Reading the interface of a minibinder against ZapA

The starting design is an 89-residue minibinder that lays two helices along a helical stretch of the bacterial cell division protein ZapA. All structures and outcomes described here come from model predictions, and none from experiment.

The ZapA sequence is: MEQEEISIKIIIGDRQYPLKISTSEEENIRKAAKLVNERSKFYTENFSVKDKQDALAMTALEIATENINSDSQNQLLNSELSQQLKDIDNFLCNFEIS

The starting binder is: SSAASKARKAALKAKARALLKIAQDDEEDYLKTMAALKKILKDLEDDGGSMVDVQKIKAEIKKETSNYQAFMLAILDLIYETIEELLAA

A model of the two together, with the target as the first chain:
Amino acid sequence: MEQEEISIKIIIGDRQYPLKISTSEEENIRKAAKLVNERSKFYTENFSVKDKQDALAMTALEIATENINSDSQNQLLNSELSQQLKDIDNFLCNFEIS
Amino acid sequence: SSAASKARKAALKAKARALLKIAQDDEEDYLKTMAALKKILKDLEDDGGSMVDVQKIKAEIKKETSNYQAFMLAILDLIYETIEELLAA
Repeated sequence: MEQEEISIKIIIGDRQYPLKISTSEEENIRKAAKLVNERSKFYTENFSVKDKQDALAMTALEIATENINSDSQNQLLNSELSQQLKDIDNFLCNFEIS
Repeated sequence: SSAASKARKAALKAKARALLKIAQDDEEDYLKTMAALKKILKDLEDDGGSMVDVQKIKAEIKKETSNYQAFMLAILDLIYETIEELLAA
């Protein structure tokens, strides 16, 4: 098989989470854990949050919002690309060589 | 307009149309791939599939979309360059 599974422990906030992942995923999962911790720390330091649960909730909302916005931007770009193909097709169909 | 000018215009128009066909075929392939991936994702979510499997499908959707958009932008640049040559011919 092309990839091995490994067991790692990541730290988010004050808790350790054991994960079984493929070796190809490890770098990105560690980066994601670091990112979550950094964004959560930002909320703890810059906003009046009651506890780490609130900071993580704000972090989750931010990341989910960015994902939804990215999906919307992809949909808009795909629509624009499709329209450009139609416009090019129409231009070439109407272009007379004389 | 000379016979040479008409021949160049015809060659450029044919090149632009060939590039357009490539782009149209790639768009069709992308849409078919997306439909298949989104069905797999929906089935996993409805059946309570593992979060690892769900995330793998979501990552594949993102990768296919990124690859499609990069290719389409590159092929569109070539098409527009060819059309500019056609208009200048």

On binder helix 1, A16, L20 and A23 cover a hydrophobic stripe formed by ZapA L85, I88 and L92, while K6 and K9 lie against the target's tail. On helix 2, M72, I79, I83, L86 and L87 follow the surface from ZapA L81 to F95. Binder E27, Y30 and Q69 add hydrogen bonds nearby.

Each mutant is built on, and compared with, the best design so far, called the template. Target residues are introduced with the name ZapA, and all others belong to the binder.

For R17A+I75L, the predicted binding verdict is neutral. R17 forms a salt bridge with ZapA D89 and rests on ZapA L92, whereas alanine only grazes that leucine. Position 75 has no lasting contact in either form. The salt bridge seems dispensable, as is common where water competes for the charges.

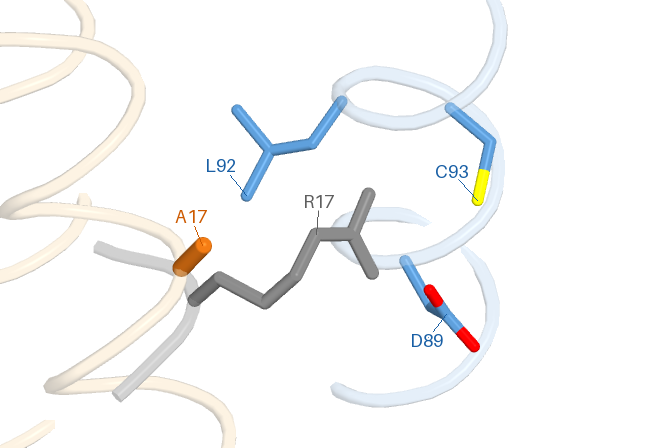
R17A is shown by ZapA D89, L92 and C93, with the old side chain gray, the new one orange and target residues blue. Here and below, any dashes link polar atoms that lie close in one sampled model; the text counts only contacts that most of the models share.

V52S+K58S is predicted to leave an equally good binder. V52 has no stable partner, while the serine hydroxyl hydrogen-bonds to ZapA E25. Position 58 stays out of the interface. The added bond brings no evident advantage in this pairing, and the template is unchanged.

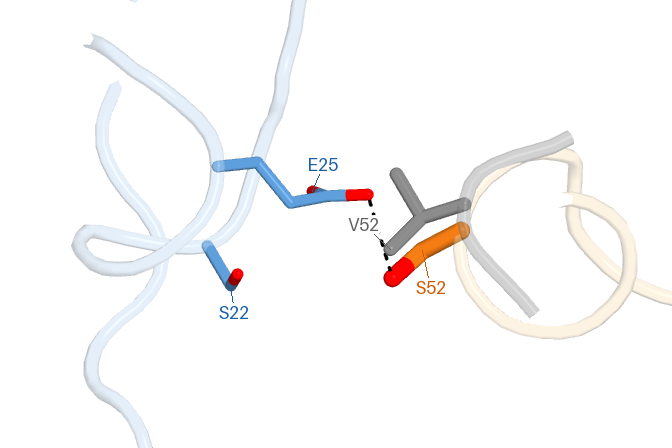
V52S is shown by ZapA S22 and E25, with the old binder overlaid on the new pose.

Set against the template, K13R+Y80Q is judged equivalent in modelled binding. K13 hydrogen-bonds to the backbone of ZapA L92 and F95, but arginine leans on ZapA I97 instead. Q80 loses the tyrosine's hydrogen bond to ZapA Q84 and its contact with ZapA I88. Although K56 settles against ZapA E25, the contacts do not readily explain why these losses are tolerated.

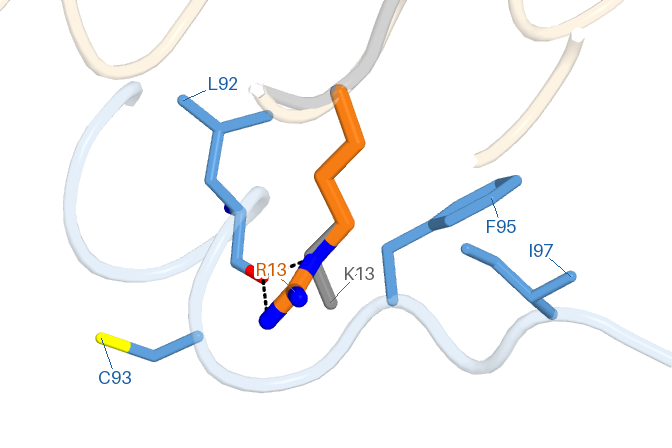
K13R is shown by ZapA L92, F95 and I97.

K56Y+I79Y is expected to bind on par with the template. Y56 gives up the lysine's faint touch on ZapA E25. At position 79, the larger ring keeps ZapA I88 and also reaches ZapA L92. L20 and L87 gain contacts while K6, L76 and Y80 lose some, which suggests that packing is merely redistributed.

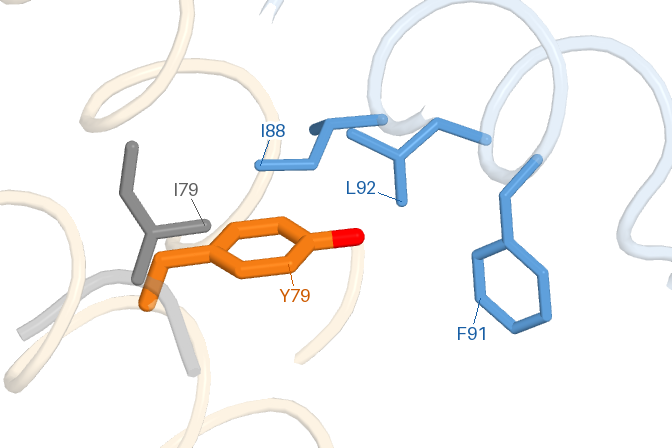
I79Y is shown by ZapA I88, F91 and L92.

Looking at K9E, the computed verdict is neutral. Glutamate lies against ZapA I97 as lysine does, and adds hydrogen bonds to the backbone and side chain of ZapA S98. Chain ends are often mobile, so bonds to this last residue may be worth little.

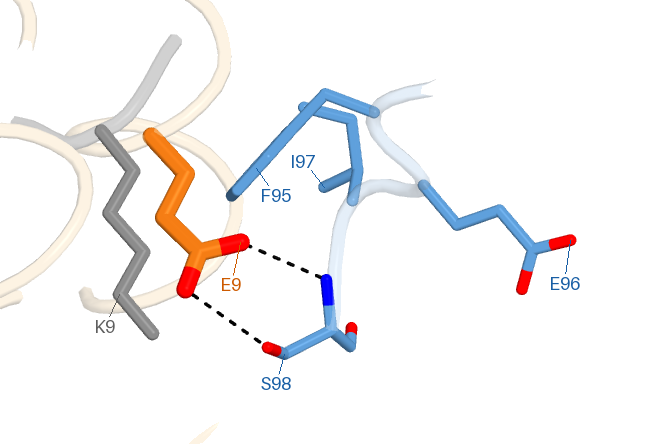
K9E is shown by ZapA F95, E96, I97 and S98.

E60A leaves predicted binding as good as before. Neither glutamate nor alanine holds on to the target from this helix 2 position, so removing the charge presumably takes nothing from the interface.

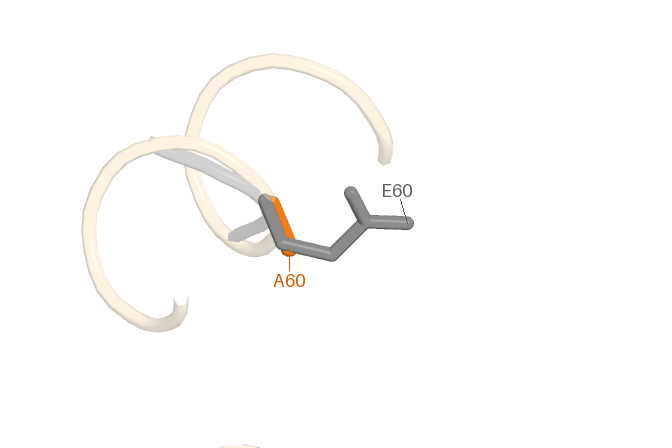
E60A is shown with the old binder overlaid on the new pose and no target residue near enough to draw.

The K6R+I79L mutant is judged equivalent to the template in computed binding. Arginine covers ZapA I97 and S98 just as lysine does, and leucine takes over the contact with ZapA I88. Both replacements conserve the chemistry. New contacts elsewhere, including Q24 with ZapA D89 and M51 with ZapA L19, do not tip the balance.

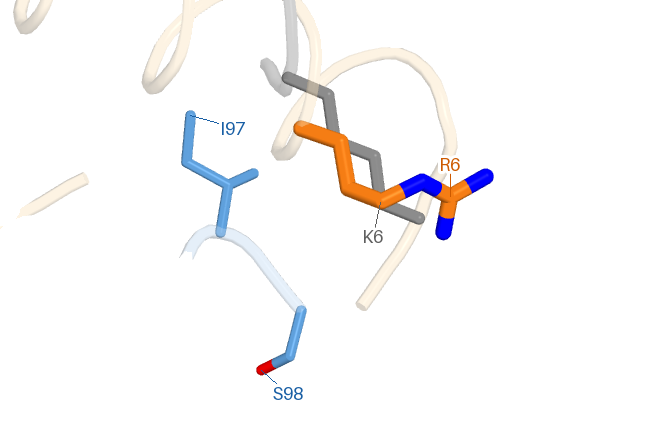
K6R is shown by ZapA I97 and S98.

R17K+Q24Y is expected to match the template. Lysine stays on ZapA L92 but drops the salt bridge to ZapA D89. Where Q24 only brushes ZapA L85 and D89, tyrosine lies against both and hydrogen-bonds to the aspartate. E27 slips off ZapA L85 and K56 meets ZapA E25, so gains and losses may cancel.

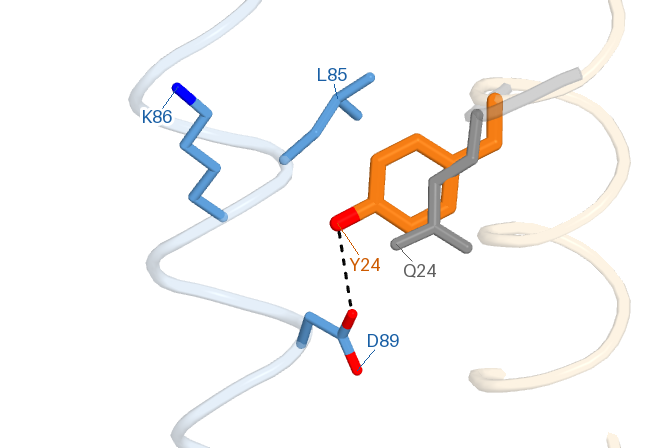
Q24Y is shown by ZapA L85, K86 and D89.

For Q55L, the predicted binding verdict is favorable. Neither side chain keeps a firm target contact in this comparison, but M51, a turn away on helix 2, now rests on ZapA L19. The benefit may be indirect: leucine is nonpolar and favors helices, and could help seat this part of the binder against the target's strand. Q55L is carried into the template.

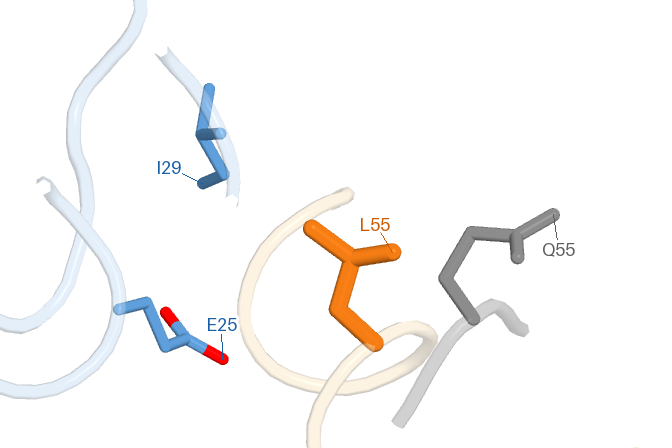
Q55L is shown by ZapA E25 and I29.

L20V leaves an equally good binder in the prediction. The shorter valine keeps ZapA L85 and D89 but no longer reaches ZapA I88. Q24 and I83 pick up contacts while K13, E27 and M72 shed some, so the surroundings appear able to adjust to a smaller residue.

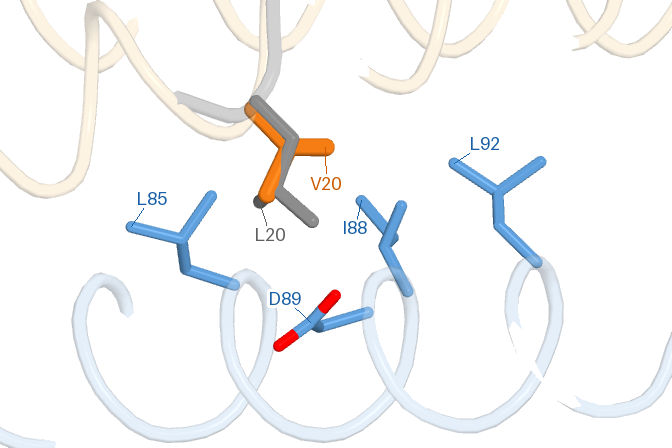
L20V is shown by ZapA L85, I88, D89 and L92.

Compared with the template, L20F+L55I is judged equivalent in predicted binding. Phenylalanine meets the same ZapA L85, I88 and D89 as leucine, though A23 parts from ZapA L85. Position 55 remains nonpolar and without a persistent partner. The extra bulk at position 20 apparently finds nothing new to cover.

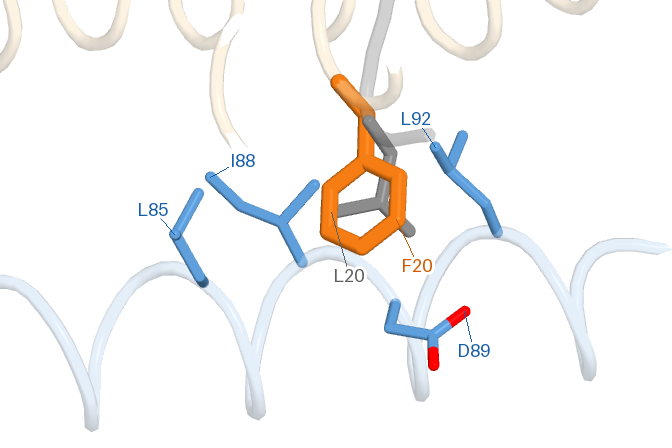
L20F is shown by ZapA L85, I88, D89 and L92.

L20M+Y80F is expected to bind about as well as the template. Methionine preserves the leucine's contacts, with A23 again leaving ZapA L85. Phenylalanine lacks the hydroxyl that bonds to ZapA Q84, yet its ring sits against ZapA Q84 and I88. That bond looks optional, and position 20 seems to accept varied hydrophobic shapes.

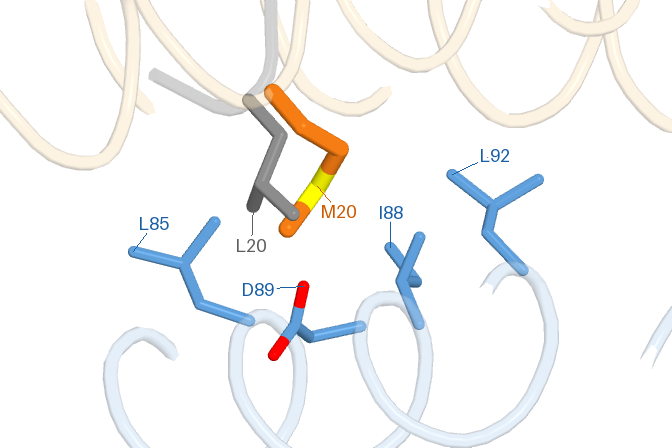
L20M is shown by ZapA L85, I88, D89 and L92.

Looking at E27F+L73W, the predicted verdict is strongly unfavorable. E27 hydrogen-bonds to ZapA S82 and lies against ZapA L85, while phenylalanine cannot make that bond and scarcely reaches the serine. Tryptophan keeps the contact of L73 with ZapA L81, but Y30 loses its hydrogen bond to ZapA N78. Lost polar pairing, crowding by the large rings, or both could be responsible, and neither replacement can be blamed alone. The template stays as it is.

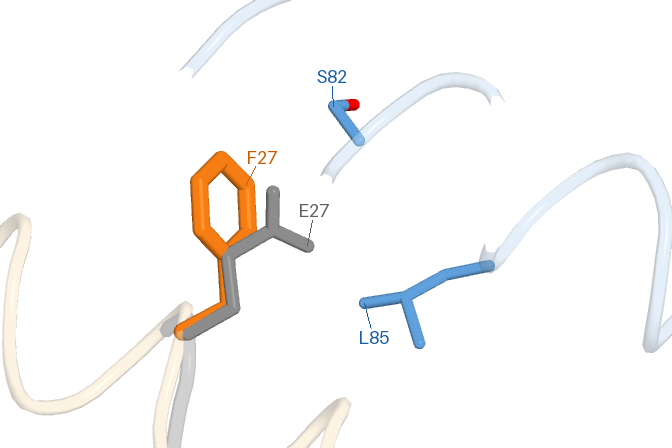
E27F is shown by ZapA S82 and L85.

R17L leaves modelled binding about where it is. Leucine retains ZapA L92 and gives up the salt bridge to ZapA D89, which takes a hydrogen bond from Q24 instead. K13 also stops pressing on ZapA L92. This single replacement is cleaner evidence that position 17 needs no positive charge.

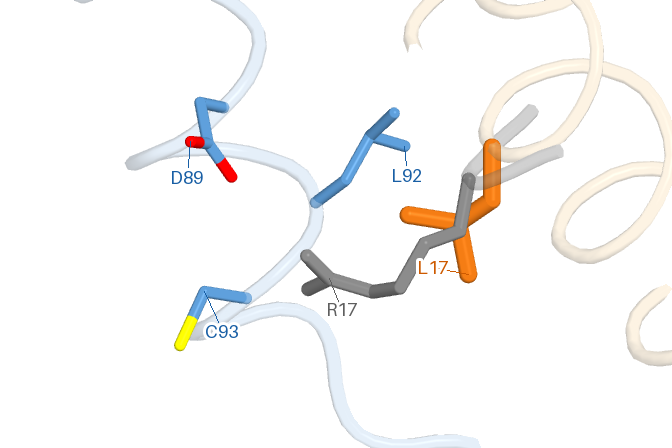
R17L is shown by ZapA D89, L92 and C93.

Weighed against the template, K6R+V52S is judged better in predicted binding. R6 keeps the lysine's contacts with ZapA I97 and S98. V52, which in this template touches ZapA I21, gives way to a serine that hydrogen-bonds to ZapA E25. Each replacement has appeared in a neutral pair, so the gain may depend on their combination, on the absence of their earlier partners, or on L55 now being nearby. Both are carried forward.

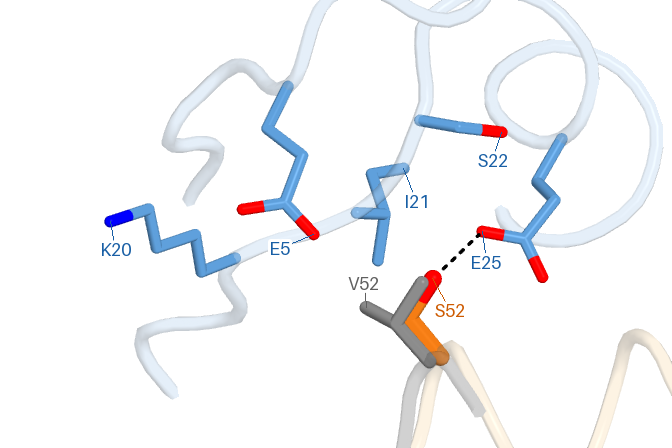
V52S is shown by ZapA K20, I21, S22 and E25.

For E85L, the computed binding verdict is neutral. Binder position 85 lies near the end of helix 2 and engages the target with neither side chain. Added hydrophobic surface presumably offers little when there is nothing to bury it against.

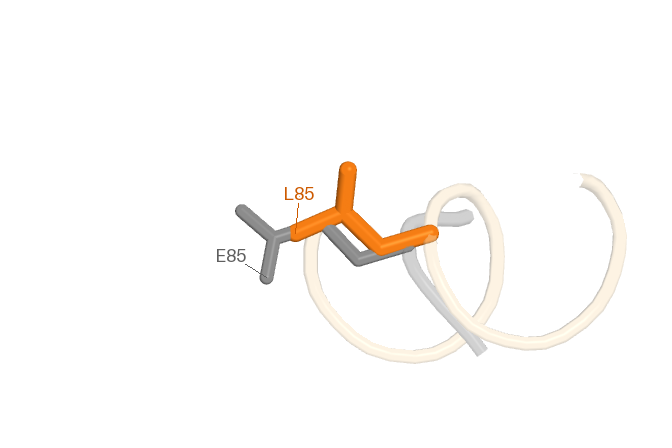
E85L is shown with no target residue near enough to draw.

S52L+K62N is predicted to leave a weaker binder. Leucine trades the hydrogen bond to ZapA E25 for contact with ZapA I21. In the template, K62 hydrogen-bonds to ZapA N67 and forms a salt bridge with ZapA D71, and the short, uncharged asparagine does neither. M51 also comes off ZapA L19, and L55 loses a contact it has by now made with ZapA I29. This whole section of helix 2 seems to loosen, though either replacement could be the cause. Neither is kept.

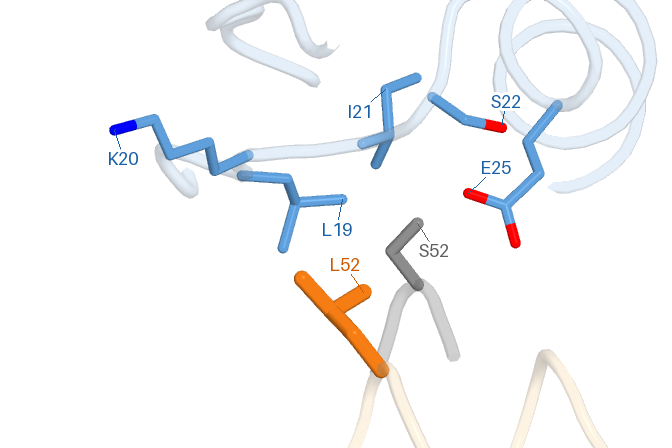
S52L is shown by ZapA L19, I21 and E25.

Against the template, A23G+M51F is judged equivalent in modelled binding. Without the alanine methyl group, position 23 hardly meets ZapA L85. Phenylalanine keeps the methionine's contact with ZapA L19 and extends to ZapA I21. A small loss may offset a small gain, and the template stands.

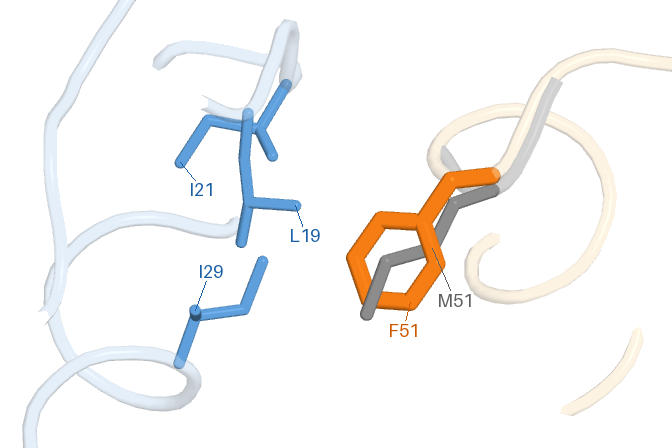
M51F is shown by ZapA L19, I21 and I29.

The best design overall is K6R+V52S+Q55L, which is predicted to bind better than the start and has a confidently modelled interface.

Its sequence is: SSAASRARKAALKAKARALLKIAQDDEEDYLKTMAALKKILKDLEDDGGSMSDVLKIKAEIKKETSNYQAFMLAILDLIYETIEELLAA

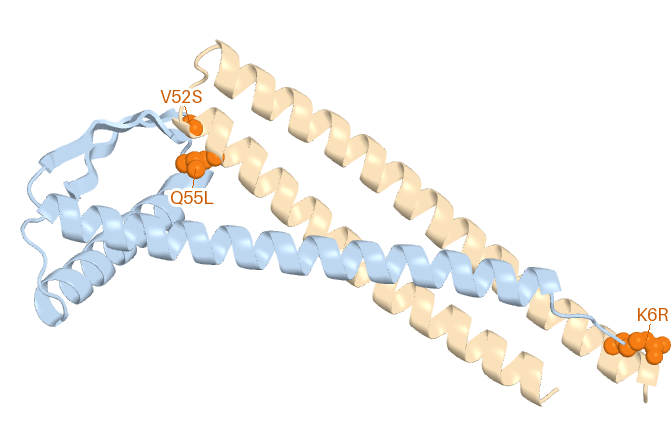
The final complex is shown with ZapA pale blue, the binder pale orange and the side chains changed by K6R+V52S+Q55L as orange spheres.

The predictions favor a binder that covers the ZapA stripe from L81 to F95 with nonpolar side chains, supplied here by binder positions 16, 20, 23, 72, 73, 79, 83, 86 and 87. Exact shape seems flexible at positions 20 and 79. Beside that stripe, they favor keeping polar partners: E27 for ZapA S82, Y30 and Q69 for ZapA N78, and the long, positive K62 for ZapA N67 and D71. Early in helix 2, they favor hydrophobic residues at 51 and 55, facing ZapA L19 and I29, with a small hydrogen-bond donor at 52 for ZapA E25, accompanied by R6 at the target's tail.

The modelled interface gains little from the salt bridge at 17, the hydroxyl at 80, extra bonds to the tail or changes at 60 and 85. The combinations to avoid, on these predictions, are large aromatic rings at 27 and 73, and a leucine at 52 together with a short, neutral residue at 62, both of which strip away polar contacts.